A histidine on one of the target's helices stands out at this site: two tyrosines, a methionine and an aspartate from the starting nanobody all gather around it. The target is an OmpR/PhoB-type domain-containing protein from Gammaproteobacteria, and the binder is a 124-residue VHH. Every structure and binding outcome here is computed, not measured.

Target sequence: MHLAKGKEYHFLNFQLVPDQARLLRQGVDVPLAPKTLHFLCLLIHAGNAVVSRDRLFDVLWEGRAVSDESLAQVVAQCRRALGDSAAQQKVIKTVPKLGFRFVPELRVVSAEEPTQL

Starting nanobody: EVQLVESGGGVVQPGGSLRLSCAASGFTVGSYLMYWYRQAAGIERELIASITKRGTIDYADSVKGRFTISRDNSENTMYLQMNSLRAEDTGLYYCVKIEFWSGSGRPPVMYDHWGQGTLVTVSS

Computed backbone of the complex, before any changes:
Amino acid sequence: MHLAKGKEYHFLNFQLVPDQARLLRQGVDVPLAPKTLHFLCLLIHAGNAVVSRDRLFDVLWEGRAVSDESLAQVVAQCRRALGDSAAQQKVIKTVPKLGFRFVPELRVVSAEEPTQL
Amino acid sequence: EVQLVESGGGVVQPGGSLRLSCAASGFTVGSYLMYWYRQAAGIERELIASITKRGTIDYADSVKGRFTISRDNSENTMYLQMNSLRAEDTGLYYCVKIEFWSGSGRPPVMYDHWGQGTLVTVSS
Repeated sequence: MHLAKGKEYHFLNFQLVPDQARLLRQGVDVPLAPKTLHFLCLLIHAGNAVVSRDRLFDVLWEGRAVSDESLAQVVAQCRRALGDSAAQQKVIKTVPKLGFRFVPELRVVSAEEPTQL
Repeated sequence: EVQLVESGGGVVQPGGSLRLSCAASGFTVGSYLMYWYRQAAGIERELIASITKRGTIDYADSVKGRFTISRDNSENTMYLQMNSLRAEDTGLYYCVKIEFWSGSGRPPVMYDHWGQGTLVTVSS
């Protein structure tokens, strides 16, 4: 078992490197707020499964009382960073009344070491 | 050292039941997001059940109503009760600990820690 080894997630023209807290588009960093990055990582780790709204509230806000608008803003920010939208849903699919899921096919690559330059 | 050891797999007839256990060491199961995944031969792994630190539980549609996730903090063990098993439930079952660090002044970091898996075969 490979403990503590990170993974890279490649989809479309993006590379997500959770160990480095980075999202790259064609090799160029795309800034994401920590909560938005956490949201994306949760969706990707779920594969094609729906991540429920209750799980998202519990994990991202740890039981704090927040509005549905708070989650909607995180989702919208994530979509914008990915070149997605609520209308297109090319990367993040809304599953009405249930939650969200990740749409693209993923390639999972073991991250061995960060780039050293 | 974090370790996850799955057990309870075996061969069972369709309609049967099994209870999987995930014995944890090096951390407390109730303090982390925990997943059950499964993987059939030649197929991508599938997230089938989850339990959050605060006890929020989710299931994949494929197992909802048939499988029940639970945990026992005194035994430091997570469980998956699998009822009404079907041939498509055959596969290698993994428990997974999810860790996400998001602290002040630090970039968020996400790790997953996997057990070796326990094999479930539903002979039809």

Numbering runs sequentially along each chain, with no antibody scheme. That histidine is target H45, and its neighbours are binder Y35, Y37, M110 and D112. CDR2 meets a charged helix carrying target D54, R55 and D58, while CDR3 reaches across target D19, A21, P34 and H38. Both chains have a D58, so watch the labels. Replacements are always in the binder, and each candidate is compared with the template, meaning the best design so far.

Candidate 1 makes P108I and M110F in CDR3, where P108 rests on target P34 and M110 lies against target C41 and H45. Versus the template, this variant is predicted to bind more weakly. It has no reliable pose, so its contacts are unknown. Losing proline may loosen the loop, or a rigid phenyl ring may fit poorly where methionine can bend. The starting design remains the template.

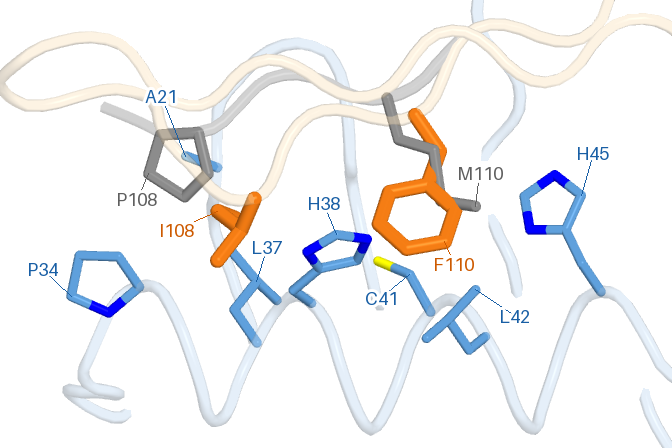
P108I and M110F are laid onto the template's pose near target P34, C41 and H45, with old side chains in gray, new ones in orange and target residues in blue. Dashes in these pictures mark polar contacts in a single prediction; some don't hold up in repeat predictions, and the text doesn't count them.

Candidate 2 combines T52R, F100T and P107W. Binder T52 touches target R55 and hydrogen-bonds to target D58, F100 leans on target H38, and P107 meets target A21. Together the replacements are predicted to reduce affinity sharply, and no trustworthy arrangement of the complex emerges. Arginine may put bulk and positive charge too close to target R55, though the smaller side chain at 100 and the much larger one at 107 could also contribute.

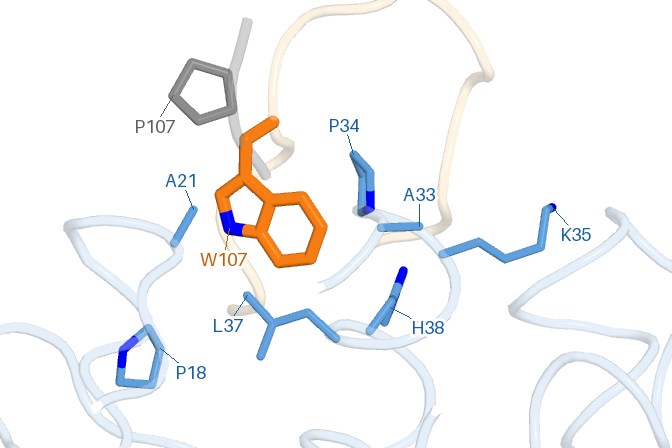
P107W is shown with target P18, A21, P34, L37 and H38.

Candidate 3 carries Y35S and D58N. Binder Y35 sits against target H45, while binder D58 forms a salt bridge with target R55 and a hydrogen bond with target S52. Should both be made, recognition of the target is expected to deteriorate badly. The pose is uncertain, but the chemistry suggests two costs: serine cannot cover a histidine as tyrosine does, and asparagine keeps aspartate's shape without the charge that complements arginine.

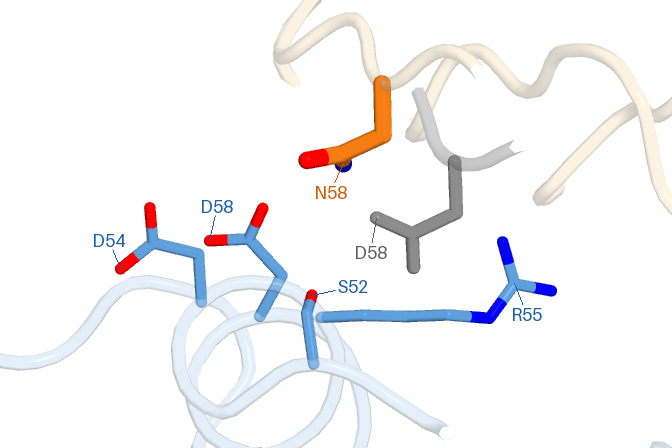
Binder D58N appears beside target S52, D54, R55 and D58.

Candidate 4 pairs T56R with P108I. Binder T56 contacts target D54 and hydrogen-bonds to target D58, and P108 lies on target P34. In this variant, the modelled association is far weaker than in the template, with no dependable pose to inspect. Arginine near two aspartates sounds attractive, but target R55 is there too and might repel it. P108I also appears in candidate 1, so the arginine cannot be assigned the whole loss.

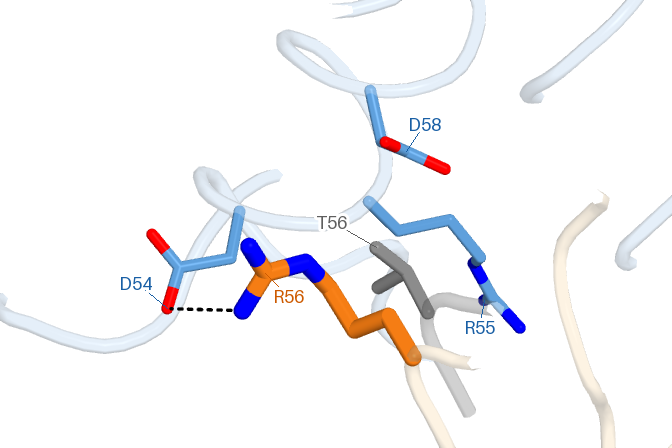
T56R is drawn with target D54, R55 and D58.

Candidate 5 introduces F100L and W101G. Binder F100 touches target H38, and W101 has no consistent partner on the target. For this variant, the interface is predicted to bind better, and it becomes the template.

L100 keeps target H38 and also reaches target V59, while G101 only grazes target H38. The pose shifts as well. Binder V109 leaves target D19, gains target L37 and forms a main-chain hydrogen bond with the backbone of target P18. Binder P107 picks up target Q20, P108 leaves target P34, and framework R45 is no longer close to the like charge of target K7. Plausibly, trimming two adjacent aromatics lets CDR3 settle more closely, although neither replacement is tested alone.

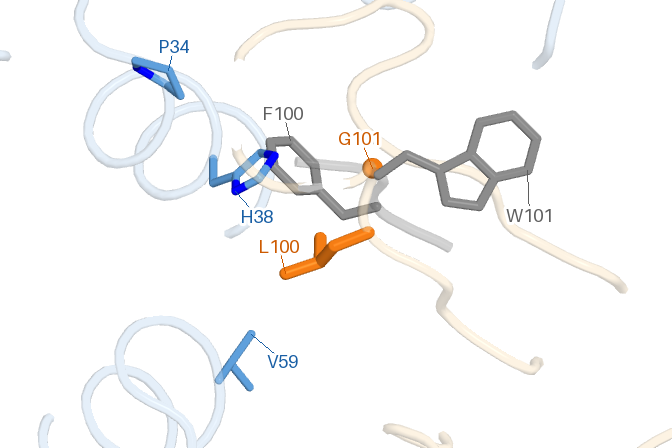
F100L and W101G are shown with target P34, H38 and V59.

Candidate 6 applies R54N, L100I and G101P to this new template. Binder R54 makes a salt bridge with target D58 and lies along target E62 and G63. L100 spans target H38 and V59, with G101 just brushing that histidine. The predicted change in binding is a large decrease, and the binder cannot be placed with confidence. Asparagine lacks arginine's reach and charge, and a beta-branched residue followed by proline may restrict the shape of CDR3.

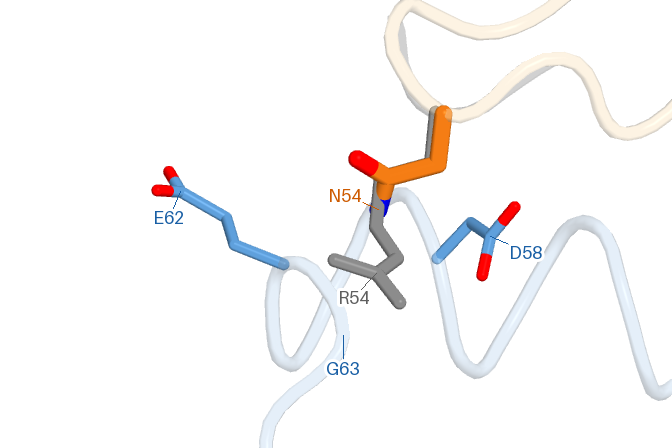
R54N is laid onto the template's pose beside target D58, E62 and G63.

Candidate 7 brings together L33Y, Y35A and S50R. Binder L33 contacts target V59, Y35 contacts target H45, and S50 hydrogen-bonds to target R55. Set against the template, the variant is predicted to bind far more weakly. Without a reliable pose, I can only infer why. S50R swaps a small partner of target R55 for a long side chain of the same charge, while the other replacements add bulk at 33 and remove it at 35.

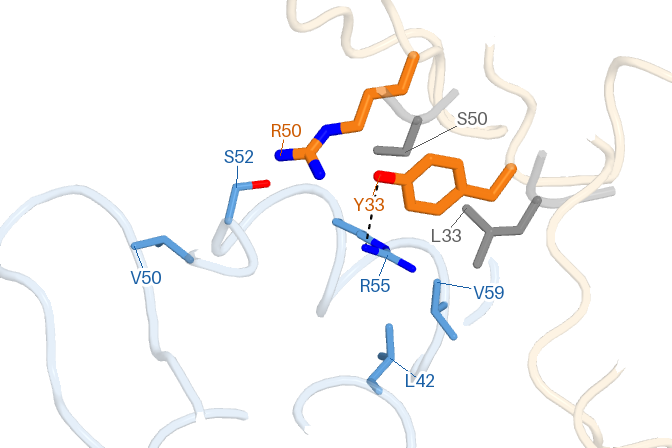
L33Y and S50R appear with target L42, V50, S52, R55 and V59.

Candidate 8 makes L33F and P108Y. Binder L33 sits on target V59, and in this template P108 rests against target D19. The pair is predicted to reduce affinity greatly, leaving no well-defined complex. Both replacements put aromatic rings in place of smaller aliphatic side chains, so crowding is possible, as is the loss of proline's hold on the loop.

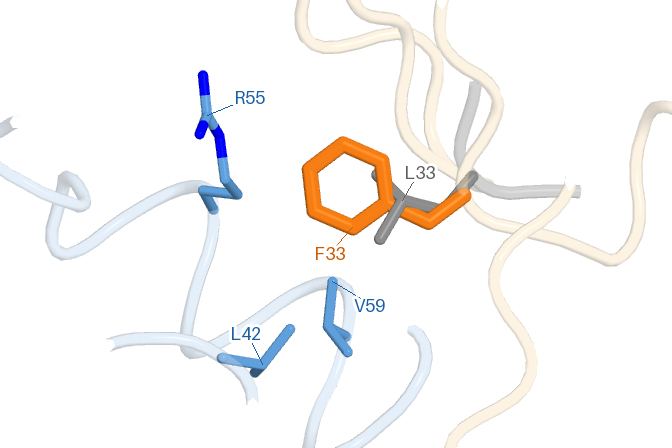
L33F is shown near target L42, R55 and V59.

Candidate 9 combines T56I, D58N and G101T. Binder T56 touches target D54 and hydrogen-bonds to target D58, binder D58 engages target S52 and R55, and G101 skims target H38. With these replacements, recognition is expected to deteriorate severely.

N58 keeps the hydrogen bond to target S52 and still touches target R55, but the salt bridge is gone. I56 lies against target D54 and D58 without a hydrogen bond, and T101 hardly meets target H38. Binder V109 loses target L37 and its backbone bond to target P18, and P107 loses target Q20. New contacts from binder Y111 to target A4, K5 and D19 apparently do not compensate. The missing charge pair is a likely contributor, consistent with candidate 3, but the changes along CDR3 may matter too.

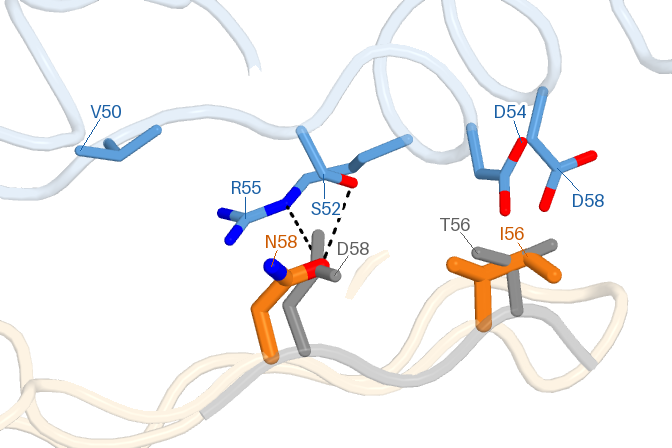
Binder T56I and D58N are drawn with target S52, D54, R55 and D58.

Candidate 10 carries D58Y, P108N and V109L. Binder D58 pairs with target S52 and R55, and P108 touches target D19. V109 nestles among target P18, A21, L37 and H38, with backbone hydrogen bonds to P18 and H38. The modelled association is much weaker than the template's, and its geometry is unresolved. Tyrosine cannot replace the salt bridge, which could explain the loss, so this says little about leucine at 109 on its own.

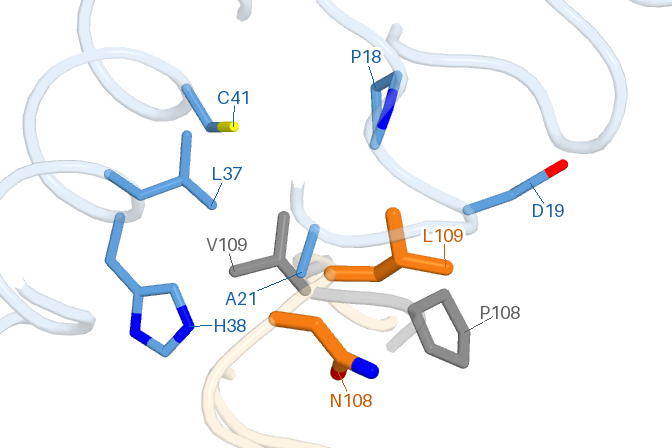
V109L and P108N appear with target P18, D19, A21, L37 and H38.

Candidate 11 pairs D58Y with V109H, again changing the partner of target R55 and the valine among target P18, A21, L37 and H38. This interface is computed to bind far worse, with no credible pose. Polar histidine may suit that largely nonpolar patch poorly, but D58Y is shared with candidate 10 and could account for both results.

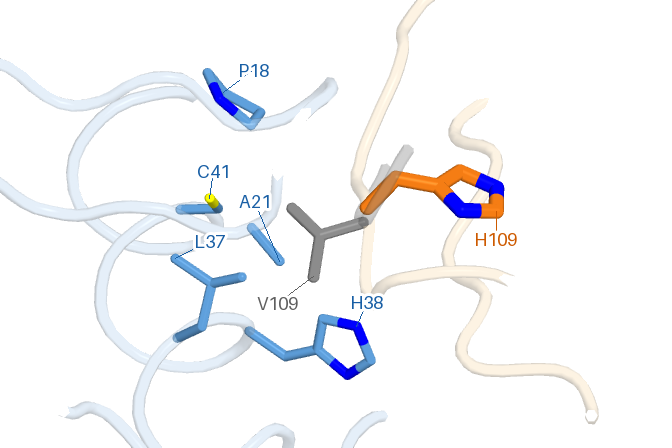
V109H is shown among target P18, A21, L37, H38 and C41.

Candidate 12 introduces L33G and G103A. Binder L33 lies against target V59, while G103 has only glancing contact with target P34 and H38. The computed effect on binding is a steep decrease.

Neither new residue holds a consistent contact, and the pose moves. Binder Y35 trades target H45 for target R55, P107 loses target Q20, and P108 returns to target P34. V109 regains target D19 but loses its backbone bond to target P18. This undoes several changes seen in candidate 5, perhaps because leucine at 33 helps seat the binder, though G103A could also reshape CDR3. Candidate 5 is still the template.

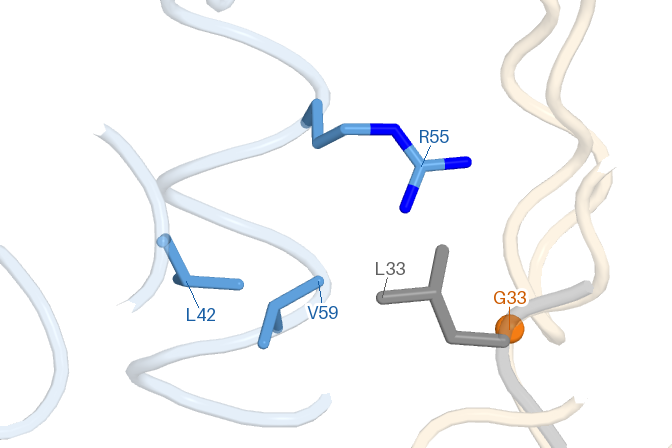
L33G is drawn with target L42, R55 and V59.

Candidate 13 makes T56Y, P107N and V109I. Binder T56 contacts target D54 and hydrogen-bonds to target D58, P107 lies along target D19, Q20 and A21, and V109 sits among target P18, A21, L37 and H38. Versus the template, the variant is predicted to bind more tightly, and all three replacements carry forward.

I109 keeps valine's contacts and backbone hydrogen bonds and extends to target P34. Y56 gives up the hydrogen bond to target D58 but lies against target D54 and R55, while N107 has no lasting contact. Binder R45 is again close to target K7, and binder M110 and W114 lose target L3 and H2, respectively. Fuller packing at 109 and 56 plausibly outweighs those costs, but the credit cannot be divided.

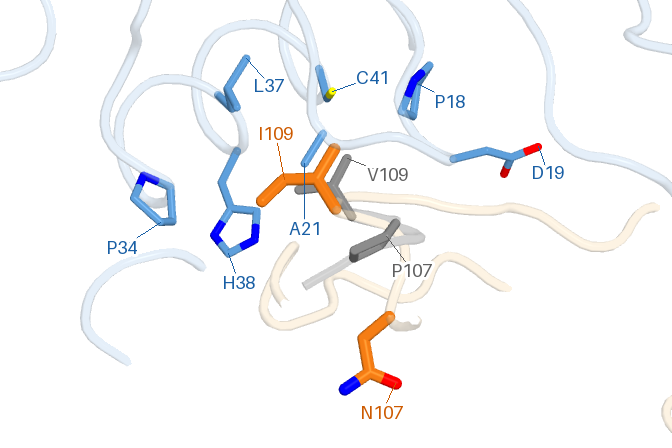
V109I and P107N are shown with target P18, D19, A21, P34, L37 and H38.

Candidate 14 applies L100H and M110V to the updated template. Binder L100 bridges target H38 and V59, and M110 lies on target C41 and H45. These replacements are predicted to cut affinity substantially, and no reliable pose remains. Histidine may be too polar beside target V59, and valine may be too short to cover what methionine does.

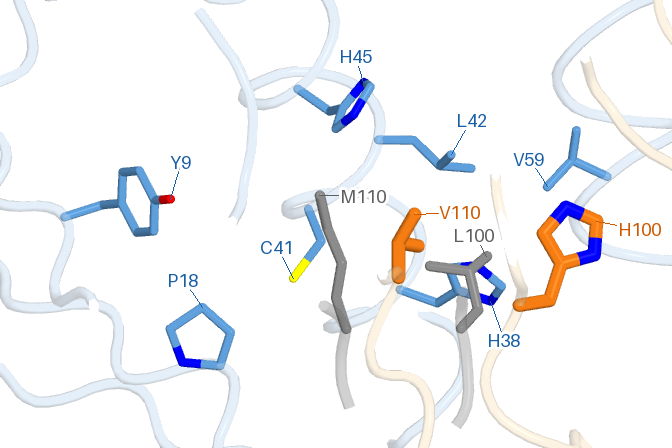
M110V and L100H appear with target H38, C41, L42, H45 and V59.

Candidate 15 combines P108K and M110W, changing the proline on target D19 and the methionine on target C41 and H45. Should both be made, recognition is expected to deteriorate greatly, so the template stays. The pose is too uncertain to show whether lysine reaches target D19. As in candidate 1, a looser loop or an ill-fitting ring at 110 could be responsible.

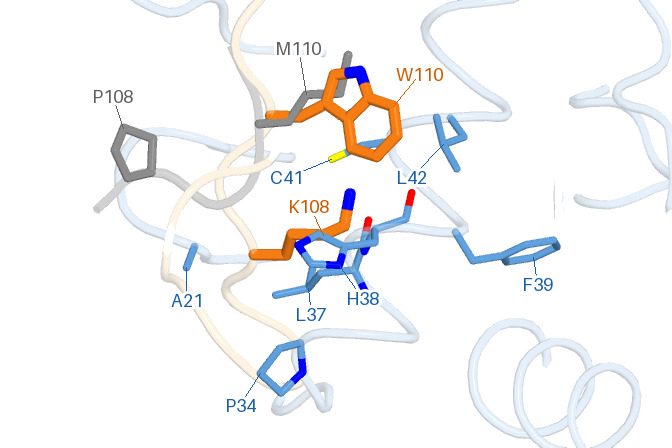
M110W and P108K are laid onto the template's pose near target A21, P34, L37, H38 and C41.

The best design overall is candidate 13, which carries T56Y, F100L, W101G, P107N and V109I. It is predicted to bind far better than the start, although its modelled interface is only moderately confident.

Final nanobody: EVQLVESGGGVVQPGGSLRLSCAASGFTVGSYLMYWYRQAAGIERELIASITKRGYIDYADSVKGRFTISRDNSENTMYLQMNSLRAEDTGLYYCVKIELGSGSGRNPIMYDHWGQGTLVTVSS

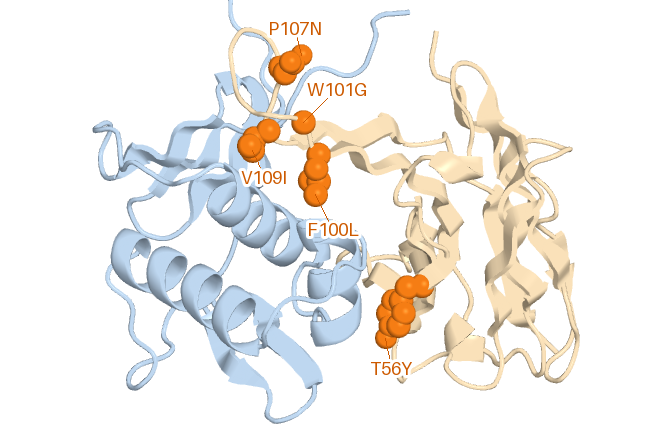
The whole final complex shows the target in pale blue and the binder in pale orange, with side chains that differ from the start as orange spheres.

For this target, the predictions favor complementary charges in CDR2 and moderately sized hydrophobic side chains in CDR3. In CDR2, that means aspartate at binder 58 for target R55, arginine at 54 for target D58, and small hydroxyl side chains at 50 and 52 to hydrogen-bond to the same pair. The final model also accommodates tyrosine at 56 and pairs binder K53 with target E62.

On the nonpolar side, they favor leucines at binder 33 and 100 around target V59, isoleucine at 109 with its backbone bonded to target P18, and flexible methionine at 110 against target C41 and H45. Binder Y37, I98 and D112 also surround that histidine, while glycine at 101 and proline at 108 probably help shape the loop.

Every candidate changes several residues, so the cautions are inferences too. The predictions argue against removing the CDR2 salt bridges, putting arginine close to target R55, shrinking Y35, giving up P108, placing polar side chains at 100 or 109, and making 33 or 110 either aromatic or smaller.